# Fitting a nanobody to a DUF1902 protein

The target is a DUF1902 domain-containing protein from Sphingomonadaceae. Our nanobody sits against a site made of strands, loops and a helical face, where charged and hydrophobic side chains mix.

Target sequence: MRESFELKVHLDRDEDTGRWFVSSSDIPGLWLEADNPVALMERIASAAPELIELNLDEIVESCRARQDGVRVKEWKPTARPSIRPVFDSPLELAYV

Starting nanobody: EVQLVESGGGLVQAGGSLRLSCVASGIIDDYSSLAWYRQPPGNERDWVATIIGKRLHYADSVKGRFTVSRDNAKNTLYLQMNSLEPEDTATYYCWDVNDVIWGQGTLVTVSS

Backbone model:
């Protein structure tokens, strides 16, 4: 059985400014913006380890809640969490 | 070296208000993700609020009562705290996502 400890981070684009931003996150306090999605992903990768450490108890409790009625006390992460970026806006491709 | 210095804490009765300030020694701009954390006595630090660009984010426990703002020209982050409750008693810290240093914090005590 593959035990997944994934933290979702939703990325969206502000239509008025064109900036990309974190619209929601499983990591408390991970609110970041950048001019493009590549830059935003770099900021997420840079900031997330410390924010995960600072908020680990809250993150673990949220993951326990996702166990669908399984006894939460028995669940413990066995590996460092991973981040799953979710793009809520399409990436624009340059055609020339 | 970037330093963050918090001020404005104090003793206040429940239902009261305080405004905290955090002055940065370095430049802050619209890409800075600036946050307030708090550490209740005997507990770990909890996230309170974040401002980045035009977006404001709040922990559920303070939503509607606290307002975060900033003045980039003064390199200053603010936290306006209204309708304070005894559970808001904590040392309040500011933090920039790129900083490796916490300030000393400013103590807020809310009496019942």

Numbering runs sequentially along each chain, not by an antibody scheme. Structures and outcomes alike are computed, so every verdict comes from a prediction rather than an assay. Each candidate is compared with the parent sequence, the best design so far, and every mutation is in the binder.

## 1. V97→E

V97 in CDR3 only grazes target L32, A47 and L51. Is binding better after V97→E, or not?

Better, the prediction says, and this becomes the parent sequence. E97 rests against target L30, L32 and L51 and hydrogen-bonds to the W31 backbone. Glutamate probably suits this spot because its stem can lie against leucines while its tip accepts a hydrogen bond.

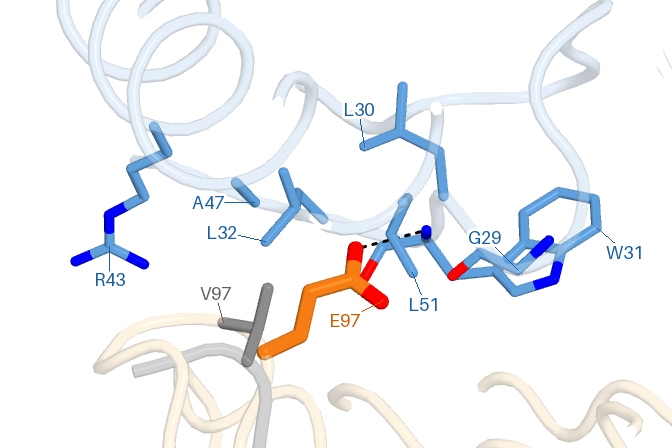
V97→E with the old side chain gray, the new one orange, and target residues, including L30, W31, L32 and L51, blue. Dashes in these pictures mark polar contacts in a single prediction; the text follows the consensus of the predictions, so the two can differ.

## 2. I52→Q

I52 in CDR2 leans on target L32 and E33. Does I52→Q make a stronger binder than the parent sequence, or a weaker one?

A far weaker one, as modelled. Q52 meets target F21, W31 and L32 and hydrogen-bonds to the backbone of V22, W31 and L32, but binder D30 and Y31 lose contacts. Satisfying the amide may pull CDR1 out of position.

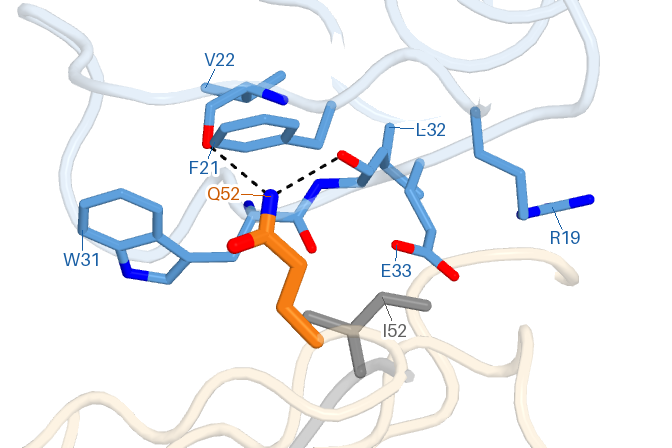
I52→Q beside target F21, V22, W31, L32 and E33.

## 3. D30→E + E97→L

D30 in CDR1 hydrogen-bonds through its backbone to target R19, while binder E97 bonds to the target's W31 backbone. Does D30→E + E97→L retain, exceed or fall short of the parent's binding?

It is predicted to fall short. Binder E30 merely touches target R19, and L97 meets target L32, A47 and L51. The lost hydrogen bonds are a plausible cause, though neither mutation can be blamed alone.

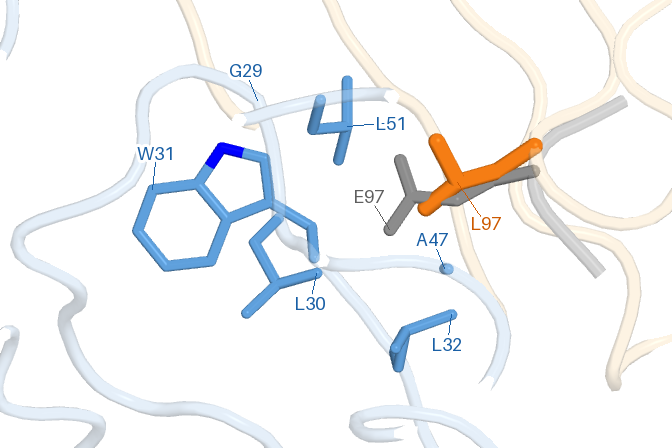
E97→L among target W31, L32, A47 and L51.

## 4. S32→T + I52→V

S32 in CDR1 has no lasting target contact, and binder I52 touches target L32 and E33. If we make S32→T + I52→V, does binding suffer?

No, predicted binding improves, and both mutations carry forward. V52 lies against target W31 and E33, while binder T32 still has no steady partner. These contacts do not reveal which mutation helps.

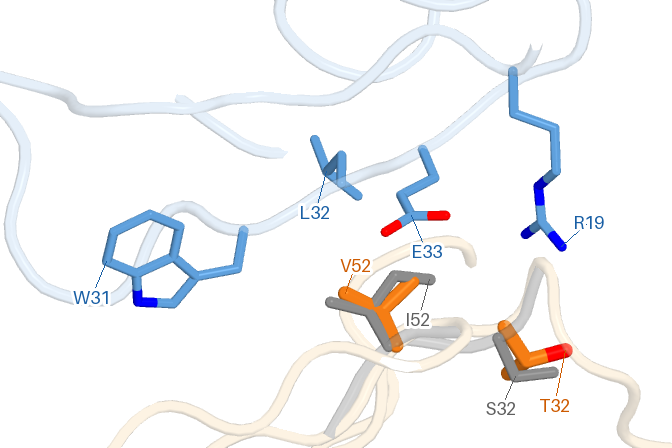
S32→T + I52→V near target R19, W31, L32 and E33.

## 5. D29→T

D29 in CDR1 makes no regular contact with the target. What should we expect from D29→T?

Binding is expected to be comparable, so the parent sequence stays. T29 is equally unengaged, which suggests that this charge matters little.

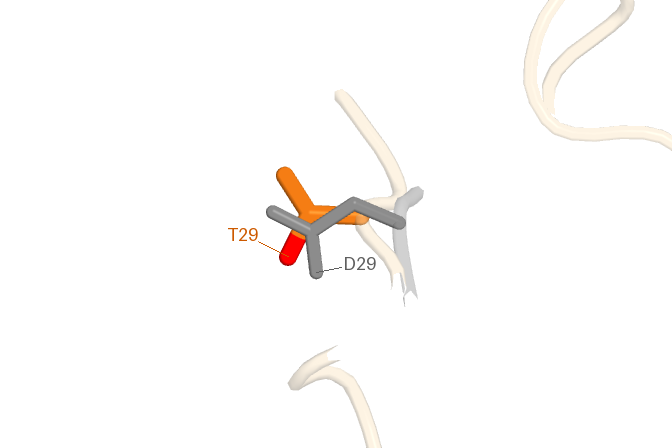
D29→T, with no target residue near enough to draw.

## 6. S33→G

S33 in CDR1 hydrogen-bonds to the backbone of target W31. What happens when the binder carries S33→G?

Predicted binding deteriorates sharply. Glycine keeps no steady contact, binder D30 loses its bond to target R19, and contacts along the target helix shift. The serine hydroxyl appears to help hold the binder in register.

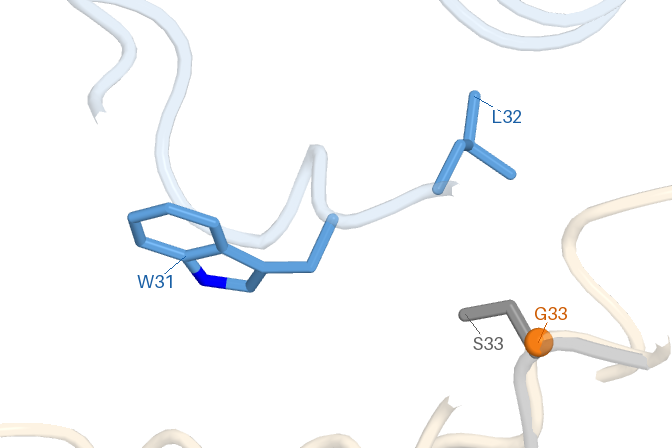
S33→G beside target W31 and L32.

## 7. Y31→N

Y31 in CDR1 lies across target R19, E33, A34 and D35, hydrogen-bonding to D35 and, through its own backbone, to R43. Is binding better after Y31→N?

Not better; it is about unchanged in the prediction, and Y31 stays. Asparagine keeps those hydrogen bonds and also bonds to target R19, perhaps offsetting the loss of the ring.

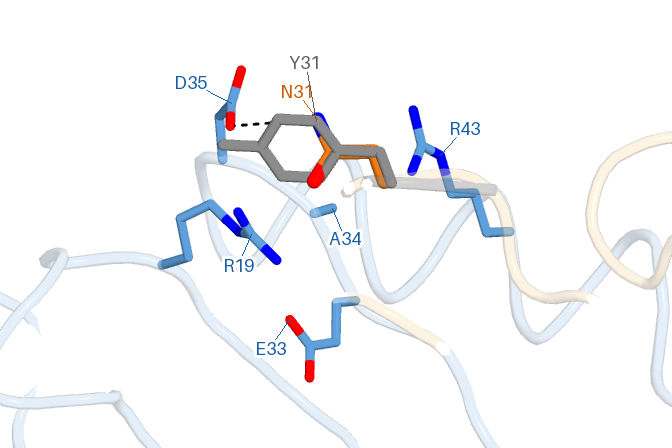
Y31→N among target R19, E33, A34, D35 and R43.

## 8. V100→Y

V100 in CDR3 rests on target E50. Which better describes the V100→Y candidate, stronger or weaker?

Weaker, by prediction. Y100 reaches target S46 and A47 and hydrogen-bonds to the S46 backbone, but binder E97 leaves target L30. The large ring may displace CDR3, costing more than its new bond returns.

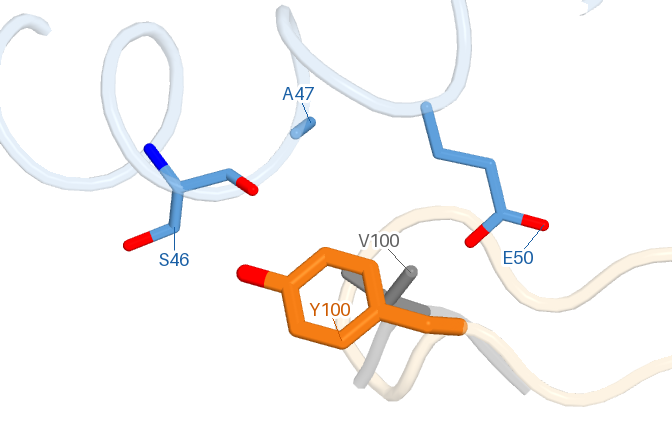
V100→Y beside target S46, A47 and E50.

## 9. S33→Y

Binder S33 offers its hydroxyl to the target's W31 backbone. Does S33→Y retain, exceed or fall short of the parent's binding?

Computed binding falls far short. Y33 presses on target W31 and L32 and bonds to the G29 backbone instead, while binder D30 and Y31 lose contacts. Taken with glycine, this suggests that the position needs a hydroxyl on a short side chain.

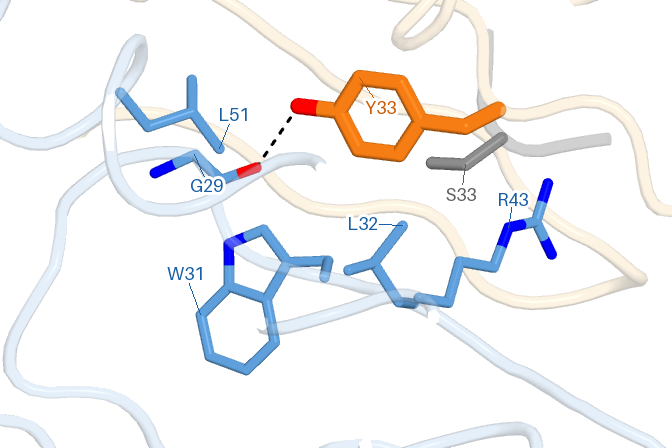
S33→Y near target G29, W31 and L32.

## 10. V52→I

Binder V52 touches target W31 and E33. If V52→I restores the original residue, does binding suffer?

No, it is predicted to hold steady, and the parent sequence keeps valine. I52 contacts target E33, and binder E97 gains target A47. Either branched hydrophobic residue seems acceptable, hinting that binder T32 contributed to the earlier paired gain.

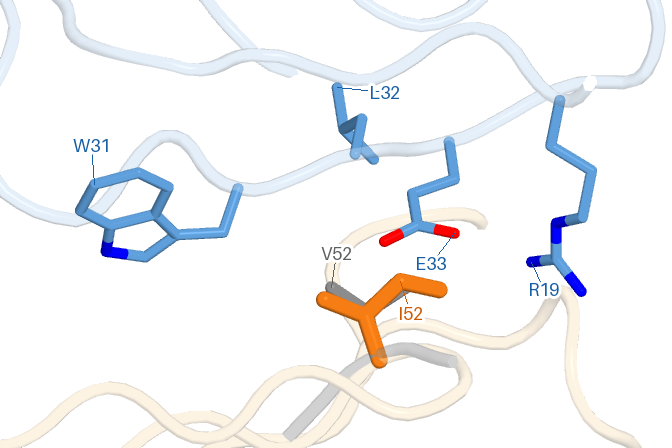
V52→I near target W31, L32 and E33.

## 11. N98→Q

N98 in CDR3 only brushes target L32, R43 and S46. What outcome should we expect from N98→Q?

Binding is expected to be severely impaired. Q98 finds no stable contact, and binder E97 loses both target L30 and its bond to the W31 backbone. An extra methylene may be enough to reshape the loop that presents E97.

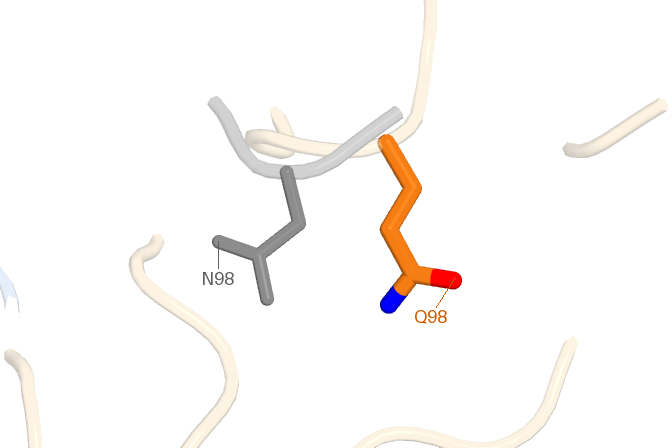
N98→Q, with the old binder laid onto the new pose and no target residue near enough to draw.

## 12. H57→Y

H57 in CDR2 sits against target W31. What happens to binding with H57→Y?

It stays roughly level in the model, so histidine remains. Tyrosine meets the same tryptophan, and either flat ring can presumably cover it.

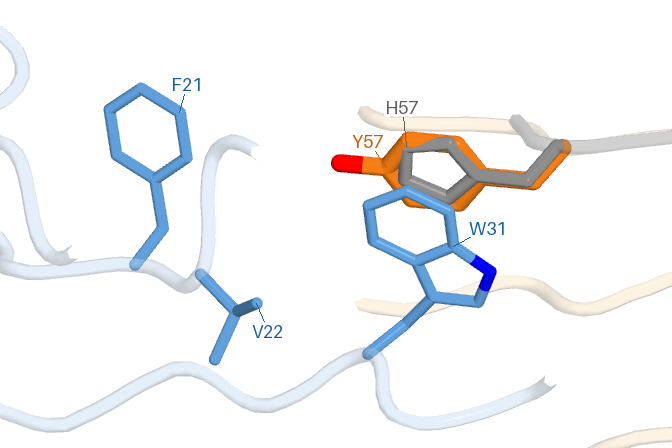
H57→Y beside target F21, V22 and W31.

## 13. G53→A

G53 in CDR2 scarcely reaches target R19 and E33. Is binding better after G53→A, or not?

It is not; predicted binding is worse. Alanine makes the same faint contacts, but binder D30 loses its backbone bond to target R19. The loop may need glycine's small size or backbone freedom.

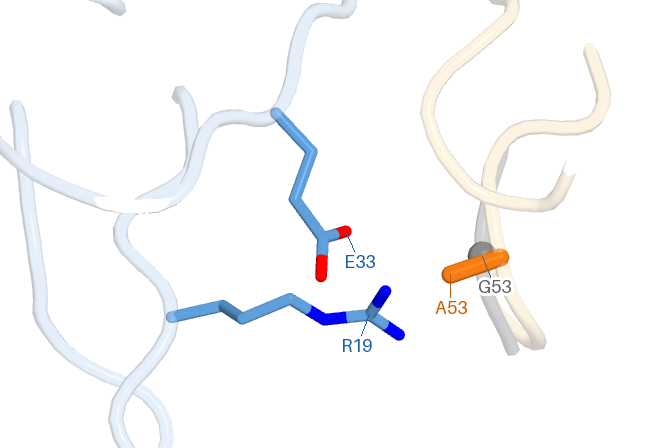
G53→A near target R19 and E33.

## 14. T50→M

T50 in CDR2 lies against target W31. Is the T50→M candidate a stronger binder or a weaker one?

A weaker one, as computed. Methionine still touches W31, but the binder's framework residue W47 loses target G29 and W31. The longer side chain probably crowds out its neighbour.

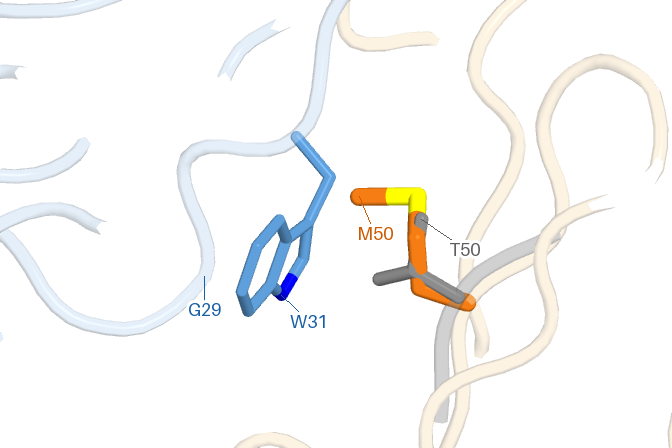
T50→M beside target G29 and W31.

## 15. H57→N + E97→R

Binder H57 touches target W31, while binder E97 touches target L30 and L32 and bonds to the W31 backbone. Does H57→N + E97→R retain, exceed or fall short of the parent's binding?

It falls far short in the prediction. N57 keeps its contact, but R97 turns to target S46 and A47, bonding to the S46 backbone. Arginine's side chain cannot replace glutamate as a hydrogen-bond acceptor, a plausible explanation, although the mutations are not tested separately.

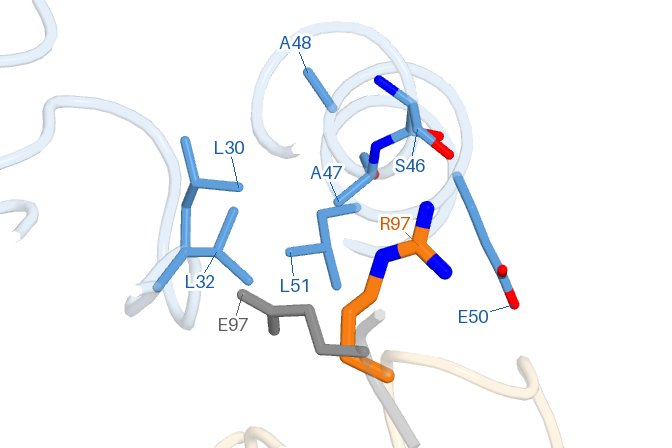
E97→R among target L30, L32, S46 and A47.

## 16. D99→R

D99 in CDR3 has no persistent partner on the target. If we make D99→R, does binding suffer?

No, modelled binding improves, and R99 joins the parent sequence. Arginine has no steady contact either, though binder E97 now reaches target A47. The contacts hardly explain the gain; loop shape or longer-range attraction to this acidic target might.

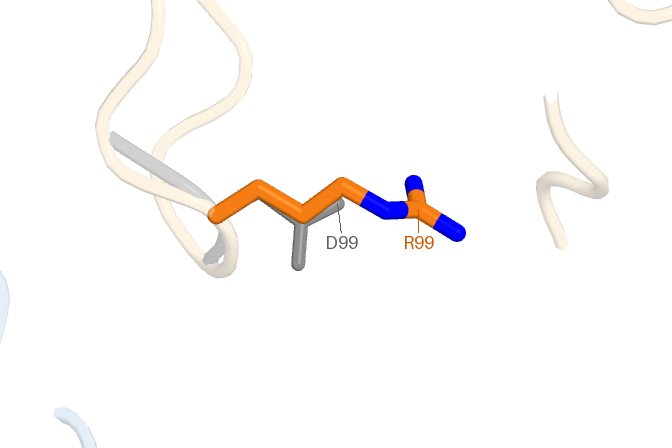
D99→R, with no target residue near enough to draw.

## 17. Y31→L + T50→G

Binder Y31 covers target R19, E33, A34 and D35 and hydrogen-bonds to D35, while binder T50 touches target W31. What should we expect from Y31→L + T50→G?

Binding is expected to be impaired. Neither new residue keeps a steady contact, and a new salt bridge from binder D30 to target R43 apparently cannot compensate. Either mutation, or both, could be responsible.

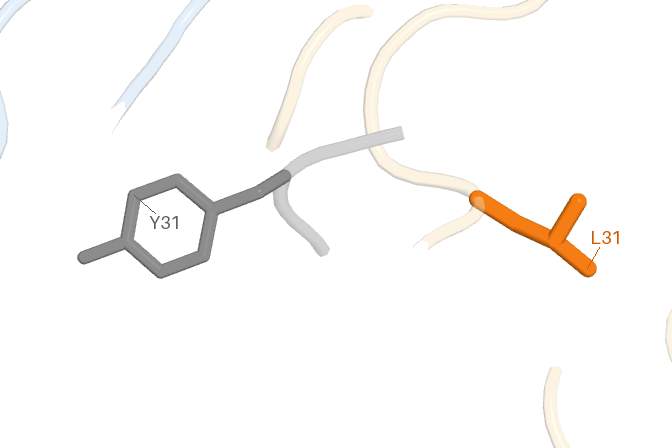
Y31→L, with the old binder laid onto the new pose and no target residue near enough to draw.

## 18. V100→L

Binder V100 now rests on target A47 and E50. What happens when the binder carries V100→L?

Predicted binding stays about level, and valine remains. Leucine keeps target A47 but not E50. A modestly larger aliphatic residue seems tolerable where tyrosine is not.

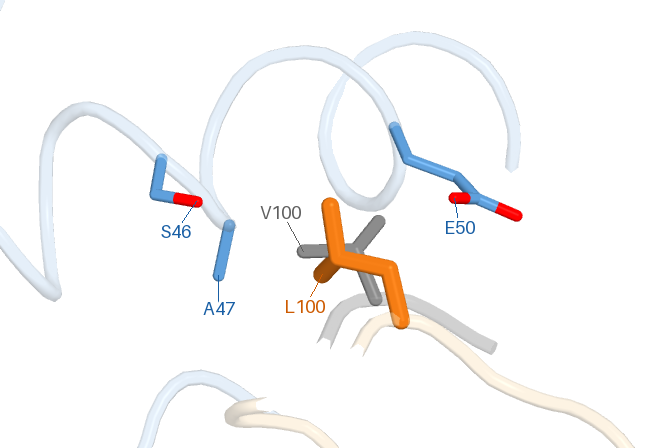
V100→L beside target S46, A47 and E50.

## What does this target want from a binder?

The best design is candidate 16, carrying S32→T + I52→V + V97→E + D99→R. It is predicted to bind far better than the starting nanobody, and its interface is modelled with confidence.

Final sequence: EVQLVESGGGLVQAGGSLRLSCVASGIIDDYTSLAWYRQPPGNERDWVATIVGKRLHYADSVKGRFTVSRDNAKNTLYLQMNSLEPEDTATYYCWDENRVIWGQGTLVTVSS

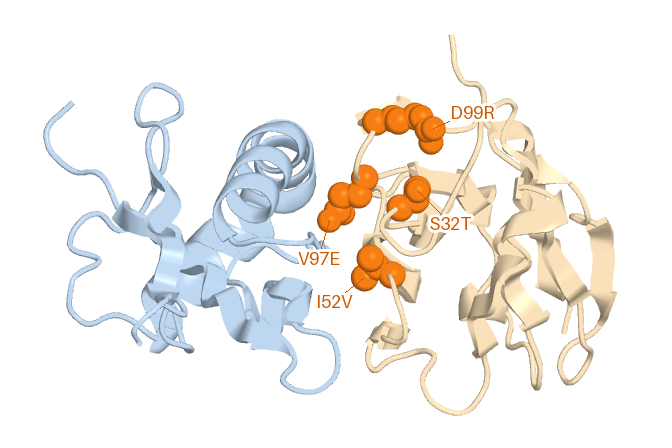
The final complex, with the target pale blue, the binder pale orange and the side chains that differ from the start as orange spheres.

The predictions favor a binder built around target W31. Its backbone takes hydrogen bonds from a small serine at binder position 33 and a glutamate at 97. Around that tryptophan sit binder W47, a compact threonine at 50, valine or isoleucine at 52, and histidine or tyrosine at 57.

On one flank, they favor a hydrogen-bonding residue at binder position 31, tyrosine or asparagine, facing target D35. Binder K54 forms a salt bridge with target D14, and binder R55 with D14 and E33. On the other flank, binder Y37, R45, W95 and W102 meet the target helix. These charged and helix-facing residues go untested, whereas binder position 100 accepts valine or leucine against the same helix.

Away from steady contact, the predictions favor keeping binder G53 and N98 and having arginine rather than aspartate at 99. They disfavor glycine or tyrosine at 33, methionine at 50, glutamine at 52 and tyrosine at 100, as well as both paired mutations that remove E97. Several of these make new contacts while disturbing established ones, so judge each side chain by what happens to its neighbours too.